# Side-chain substitutions in a minibinder directed at GrdX

The binder covered a surface of GrdX, from Facklamia hominis, formed by a histidine- and serine-containing loop, a helical face of mixed acidic and hydrophobic residues, and the C-terminal tail. All structures and outcomes below were computed rather than measured, and may not reflect real binding.

Target sequence: MQIITNNPMVKEKIKSCPVEFIDGTYADVFKETKRLVVEERLVILTHPLSGSIKPNETYYKSILITTTQLQQIDMESLDLIDNALDVYEKFNKNRKTPQWTPQILEDFADIDLDLIENALSRIRFSPELRFK

Starting binder, a helical design of 85 residues: SARERSLEEVIKLLDRYFPEFKKKFLEQLAQQLEYGVSYLESIISAIASAYLEARIKYGREAGEKLAKELRKVRDEIYRIFLAAQ

Co-folded model of the target and the binder:
Amino acid sequence: MQIITNNPMVKEKIKSCPVEFIDGTYADVFKETKRLVVEERLVILTHPLSGSIKPNETYYKSILITTTQLQQIDMESLDLIDNALDVYEKFNKNRKTPQWTPQILEDFADIDLDLIENALSRIRFSPELRFK
Amino acid sequence: SARERSLEEVIKLLDRYFPEFKKKFLEQLAQQLEYGVSYLESIISAIASAYLEARIKYGREAGEKLAKELRKVRDEIYRIFLAAQ
Repeated sequence: MQIITNNPMVKEKIKSCPVEFIDGTYADVFKETKRLVVEERLVILTHPLSGSIKPNETYYKSILITTTQLQQIDMESLDLIDNALDVYEKFNKNRKTPQWTPQILEDFADIDLDLIENALSRIRFSPELRFK
Repeated sequence: SARERSLEEVIKLLDRYFPEFKKKFLEQLAQQLEYGVSYLESIISAIASAYLEARIKYGREAGEKLAKELRKVRDEIYRIFLAAQ
């Protein structure tokens, strides 16, 4: 398993699995995840919209994916990421991400870290909790 | 059911301490479910939304007291869902 994230707190604190850090936006995390699903045939293990308060207001995103490739594109993963990009586009077209204070940005980072740490624990101990 | 018990625990906490955040919690829960997010992750995400609103409204110190209570409920919800497997 590996994490694709733009959250610097995840990059710095998660040592239990590989982390691909994206120095970019929330949407850049979705775009890289889609590239990995399509080009590398990796599988999404957490819902891309999980924990998104509103896609245009949420600053940090972490997504758990496999490191082992399938022989074919995983169509469920492709559907998940395509839908997430569509939802993001709907919310983003007429709105900007709010200018959050540094304290609120830290809260977004803490929440994202907490969610991905819990997902790692659930999936490692109970693989049937994938997407639960 | 685990879904009903989980929702009851959050609503009891919000009604007791922060009824003004109940509408926000329910709105985020409905939105997460509309996205196709699982019920467990949707509940947890909606708790995080209420917690963030509390941090924004009451500042770090007062909001952190509320956050400790919300995290306790979050941990209980994880336990409820794991037990229901």

Each step altered the current lead, initially the starting binder, and was compared with it. Substituted positions always belong to the binder.

## Step 1

The first substitution was Y to F at position 78, in helix 4, where tyrosine lay against target N118 and R122. Given this change, the variant was expected to far surpass the starting binder, and it became the current lead. F78 contacted target R122, F125 and L129, while binder Y39 and L40 gained backbone hydrogen bonds with target K132. Removing the hydroxyl probably let the ring settle into a hydrophobic patch.

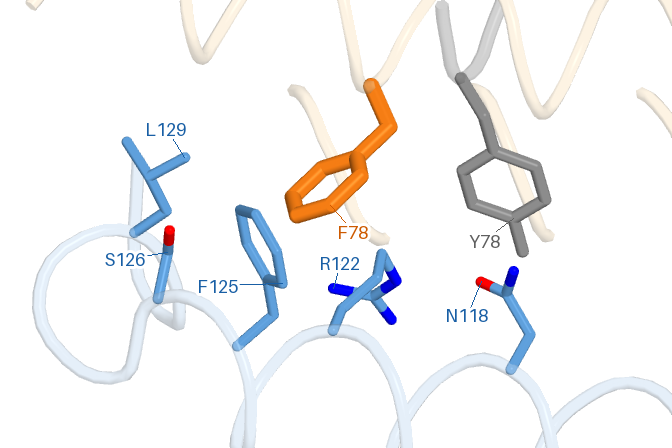
Y to F at position 78 near target R122, F125 and L129, with the old side chain gray, the new one orange and target residues blue. Each close-up shows one of several predicted models, with close polar atoms joined by dashes; a bond that most other predictions lack is treated as absent in the text.

## Step 2

I to S at position 56, in helix 3, replaced a residue that only grazed target I104. In the presence of serine, predicted binding appeared essentially unaffected, and the current lead was retained. S56 made no lasting contact, suggesting that this peripheral position contributed little.

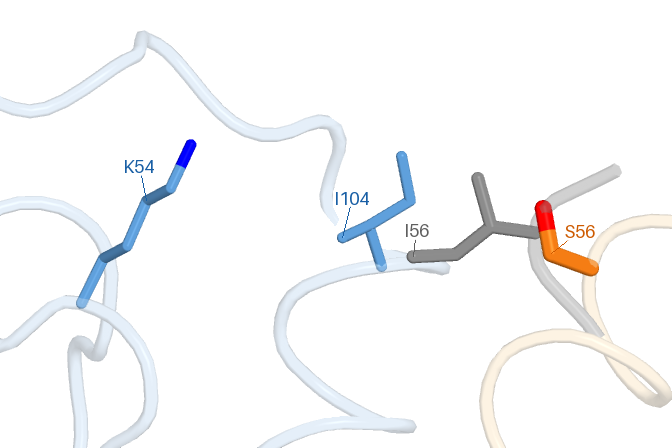
I to S at position 56, with target K54 and I104.

## Step 3

L to K at position 40 altered a helix 3 residue whose backbone bonded to target K132. With lysine, the modelled binder appeared to bind far less tightly. K40 had no stable contact, and the binder shifted on the target. A positive charge may have been poorly suited to the neighbourhood of target R122 and K132.

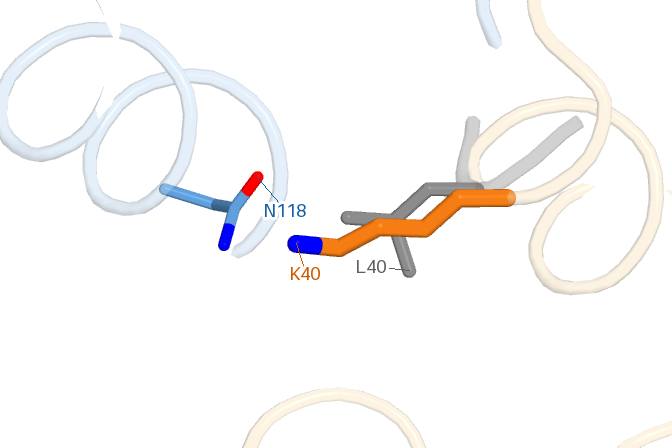
L to K at position 40, with the old binder laid onto the new pose and target N118 shown.

## Step 4

Y to F at position 35 accompanied Y to F at position 51. Y35, in helix 2, touched target L49 and V87 and bonded through its backbone to target H47; Y51, in helix 3, rested on target I111. The pair yielded a binder predicted to grip far less firmly. F35 lost the hydrogen bond but added target P55 and F91, while F51 stayed on I111. These contacts did not readily explain the decline, and neither substitution could be singled out.

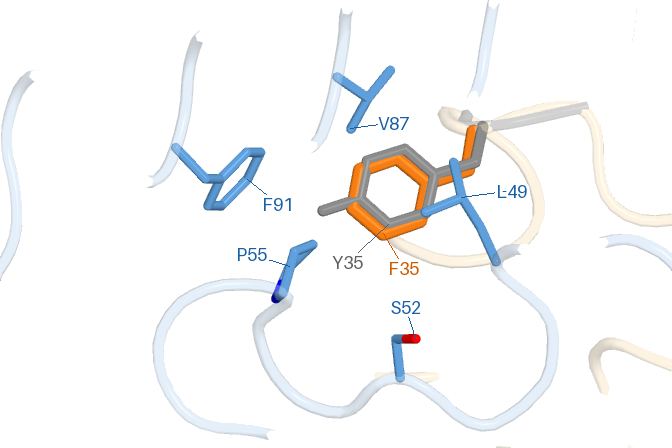
Y to F at position 35, with target L49, P55, V87 and F91.

## Step 5

E to Q at position 41 was combined with A to L at position 48, both in helix 3. E41 bonded to the backbone of target H47 and touched S50; A48 faced target L115. Predicted affinity decreased sharply. Q41 bonded instead to target S50 and R122, L48 additionally reached target I111 and D114, and binder L40 lost its bond with K132. Either the lost charge or the added bulk could have disturbed the helix's seating.

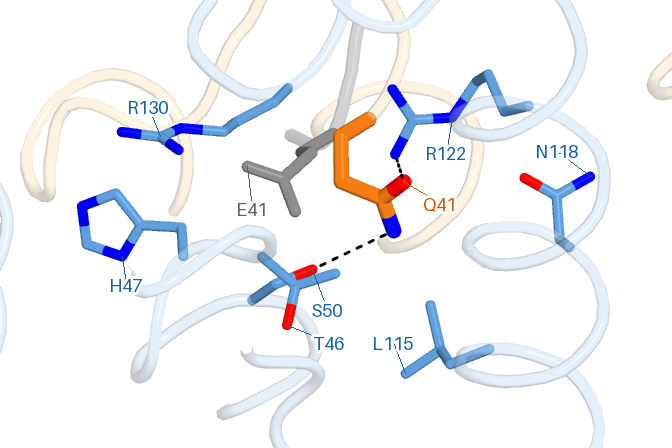
E to Q at position 41, with target H47, S50 and R122.

## Step 6

Y to L at position 35 came with L to F at position 52. Y35 still met target H47, L49 and V87, while L52, in helix 3, touched target I53, D107, F108 and I111. The prediction was enhanced binding, and this variant became the current lead. L35 kept only L49, and F52 kept all but I53; binder E41 settled against target H47 and F131. The ring may have fitted the F108–I111 surface better, although neither substitution was tested alone.

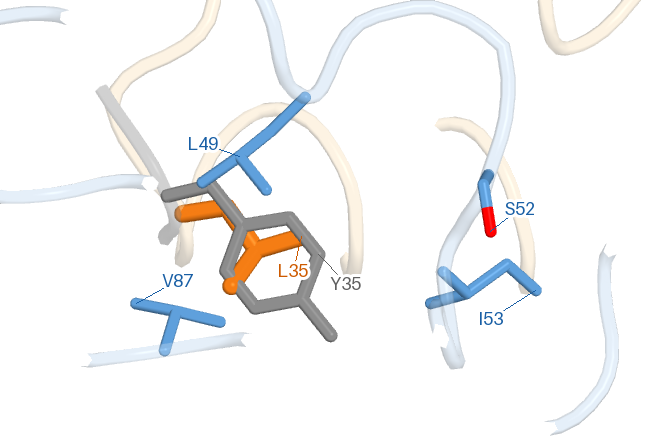
Y to L at position 35, with target L49 and V87.

## Step 7

F to Y at position 78 restored the hydroxyl to the ring lying against target R122, F125 and L129. Given this reversal, the variant was expected to fall far short of the current lead. Y78 hydrogen-bonded to target N118 but left F125 and L129, and binder L82 also lost F125. The new bond apparently did not compensate for the hydrophobic contact, consistent with step 1.

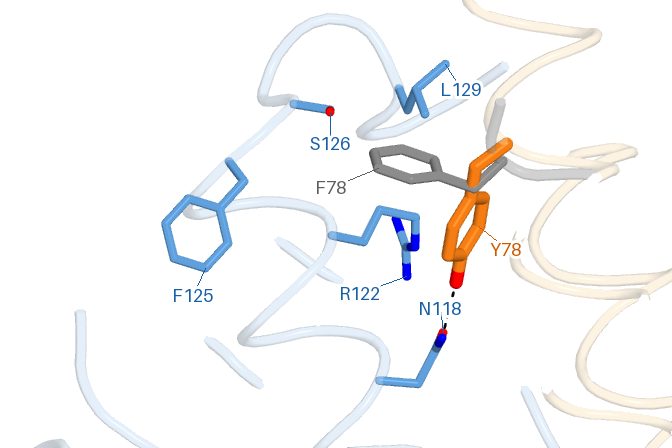
F to Y at position 78, with target N118, R122, F125 and L129.

## Step 8

A to I at position 48 was paired with Y to M at position 51. A48 faced target L115, and Y51 touched target I111 and now hydrogen-bonded to D114. In the presence of both, predicted binding appeared greatly diminished. I48 contacted D114 and L115, M51 merely brushed D114, and binder R60 lost its salt bridge with target E106. Crowding at 48 would also fit step 5, but the missing tyrosine was equally plausible.

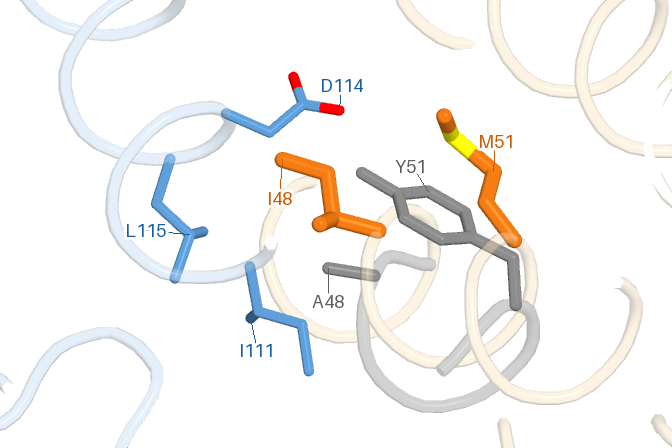
A to I at position 48 and Y to M at position 51, with target I111, D114 and L115.

## Step 9

F to D at position 81 replaced a helix 4 ring resting against target K132. With aspartate, the binder was predicted to bind much less tightly. D81 formed no persistent contact despite its complementary charge, and the backbone bonds from binder Y39 and L40 to K132 disappeared. The ring had probably held the target's last residue in position.

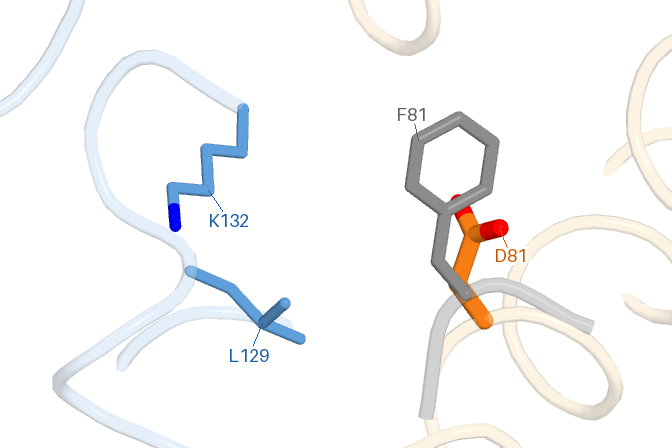
F to D at position 81, with target L129 and K132.

## Step 10

Q to L at position 28, in helix 2, accompanied E to Q at position 41. Q28 touched target I53; E41 bonded to the target H47 backbone and contacted S50 and F131. Together they yielded a binder expected to grip much less firmly. L28 kept I53, whereas Q41 bonded to target S50, R122 and K132, and binder Y39, L40 and F81 lost K132. The resemblance to step 5 implicated Q41 without isolating it.

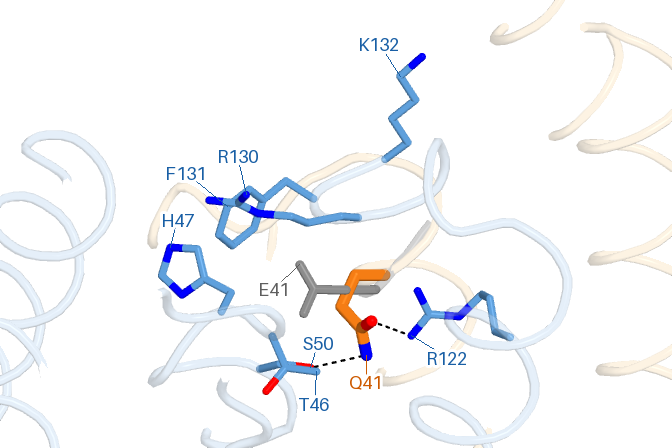
E to Q at position 41, with target H47, S50, R122, F131 and K132.

## Step 11

I to V at position 56 was combined with Q to H at position 85. I56 skimmed target I104 and D107; the terminal Q85 bonded to target S126 and E128 and touched L129. Computed affinity was roughly maintained, leaving the current lead in place. V56 grazed D107, and H85 lay against target L129 and K132. The glutamine's hydrogen bonds thus seemed replaceable, perhaps because they were exposed to solvent.

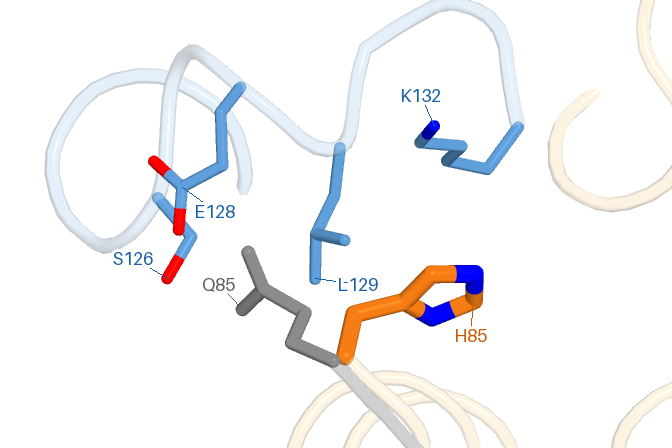
Q to H at position 85, with target S126, E128, L129 and K132.

## Step 12

F to N at position 78 removed the ring contacting target R122, F125 and L129. The prediction was strongly reduced binding. N78 came only loosely against target N118, R122 and L129, and lost F125. Like tyrosine, asparagine brought a polar group to a site that apparently preferred hydrocarbon, and it also filled less space.

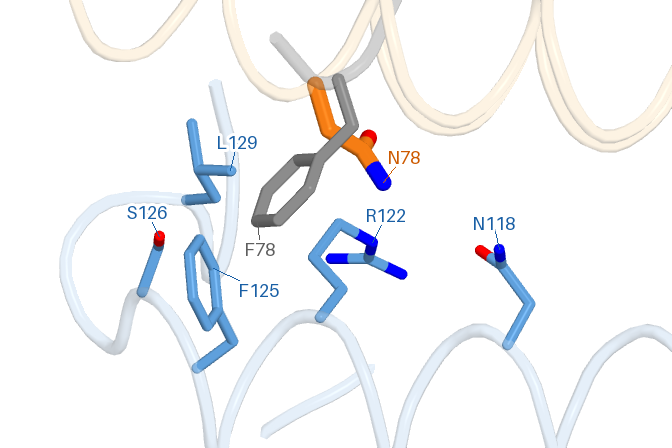
F to N at position 78, with target N118, R122, F125 and L129.

## Step 13

F to K at position 52 came with L to R at position 82, in helix 4. F52 lay against target D107, F108 and I111, and L82 against target F125 and L129. Given these substitutions, the variant was expected to fall far below the current lead. Neither new residue held a contact, and the binder moved. Burying charge against either hydrophobic patch was probably costly, though their shares could not be separated.

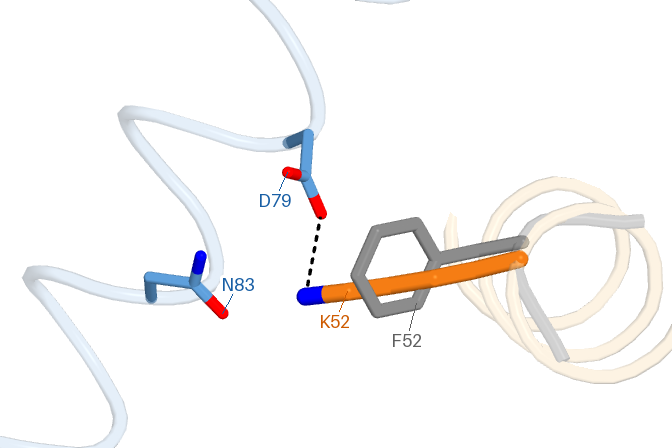
F to K at position 52, with the old binder laid onto the new pose and target D79 and N83 shown.

## Step 14

Y to E at position 39 changed a helix 3 residue whose backbone bonded to target K132. In the presence of glutamate, modelled binding appeared greatly diminished. E39 scarcely reached K132, binder F81 lost that residue too, and binder E41 left target F131. The tyrosine may have supported the local structure that received the tail.

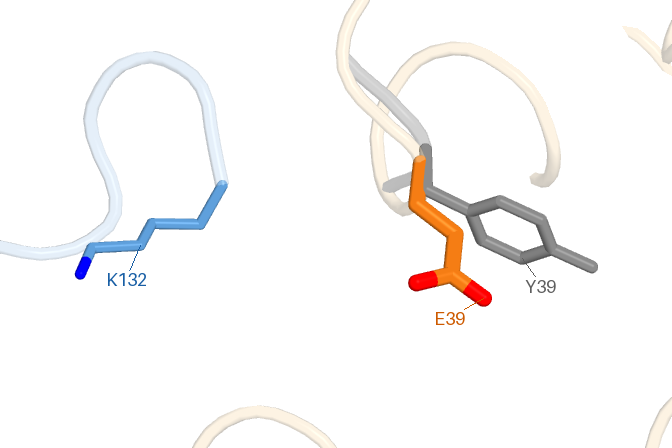
Y to E at position 39, with target K132.

## Step 15

L to Q at position 40 revisited the other residue backbone-bonded to target K132. With glutamine, the binder appeared in the prediction to bind far less tightly. Q40 only brushed target R122 and K132, and binder Y39 lost its bond, although binder E41 gained a salt bridge with R122. Since neutral glutamine fared like lysine, the loss of leucine's hydrophobic side chain explained both results better than charge alone.

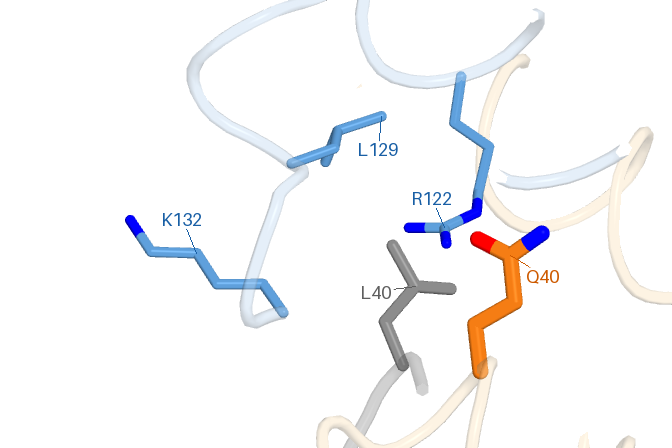
L to Q at position 40, with target R122, L129 and K132.

## Step 16

Q to I at position 31, in helix 2, replaced a residue at the fringe of target I53. This yielded a binder predicted to grip about as firmly, and the current lead stood. I31 remained marginal, probably too distant for its hydrophobicity to matter.

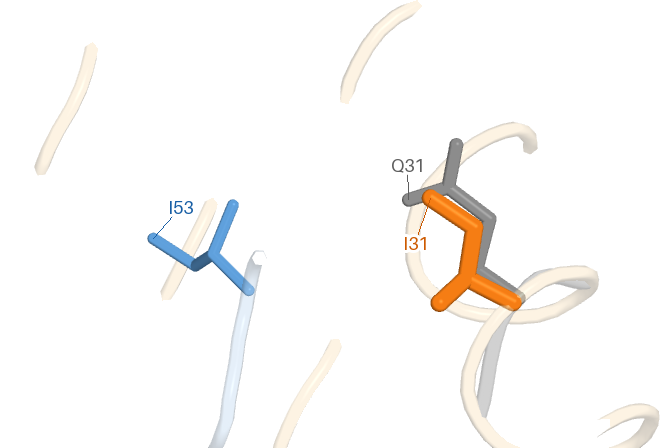
Q to I at position 31, with target I53.

## Step 17

R to A at position 55 shortened a helix 3 residue that formed salt bridges with target D107 and D110. Predicted affinity decreased steeply. A55 just reached target I104, the binder shifted, and the backbone bonds to target K132 were lost. The arginine had probably anchored the helix against the acidic patch.

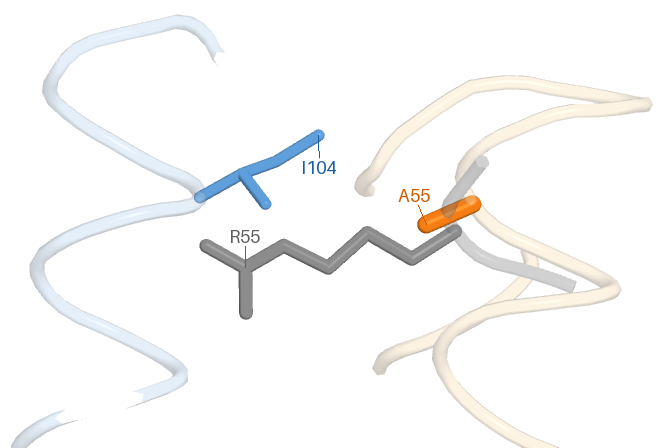
R to A at position 55, with the old binder laid onto the new pose and target I104 shown.

## The final design and the target's preferences

The best design came from step 6 and carried Y to F at position 78, Y to L at position 35 and L to F at position 52. It was predicted to bind far better than the starting binder, with a confidently modelled interface.

Final sequence: SARERSLEEVIKLLDRYFPEFKKKFLEQLAQQLELGVSYLESIISAIASAYFEARIKYGREAGEKLAKELRKVRDEIFRIFLAAQ

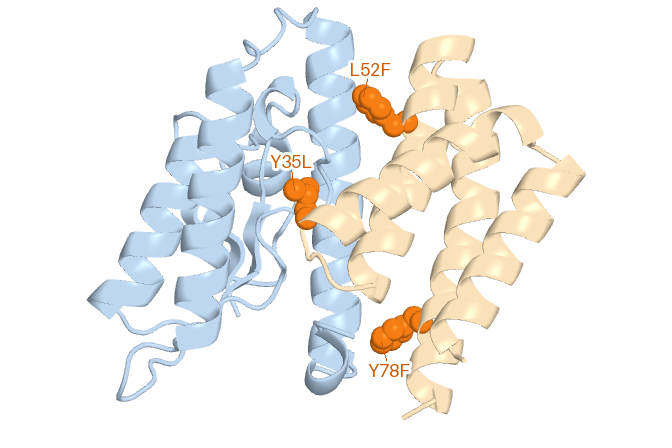
The final complex, with the target pale blue, the binder pale orange and side chains differing from the start as orange spheres.

The predictions favored phenylalanine at binder position 78 against target F125 and L129, and arginine at 55 against target D107 and D110. They also favored binder Y39, L40 and F81 around target K132, where polar or charged replacements weakened the modelled hold on the tail.

Paired substitutions gave less certain support for binder L35 beside target L49, F52 against target F108 and I111, and L82 against target F125, and for retaining binder E41, a small residue at 48 and tyrosine at 51. Binder positions 31, 56 and 85 tolerated the changes tried. Above all, the predictions argued against placing polar groups on the hydrophobic patches or disturbing the backbone pairing with the tail, even in exchange for a new hydrogen bond or salt bridge.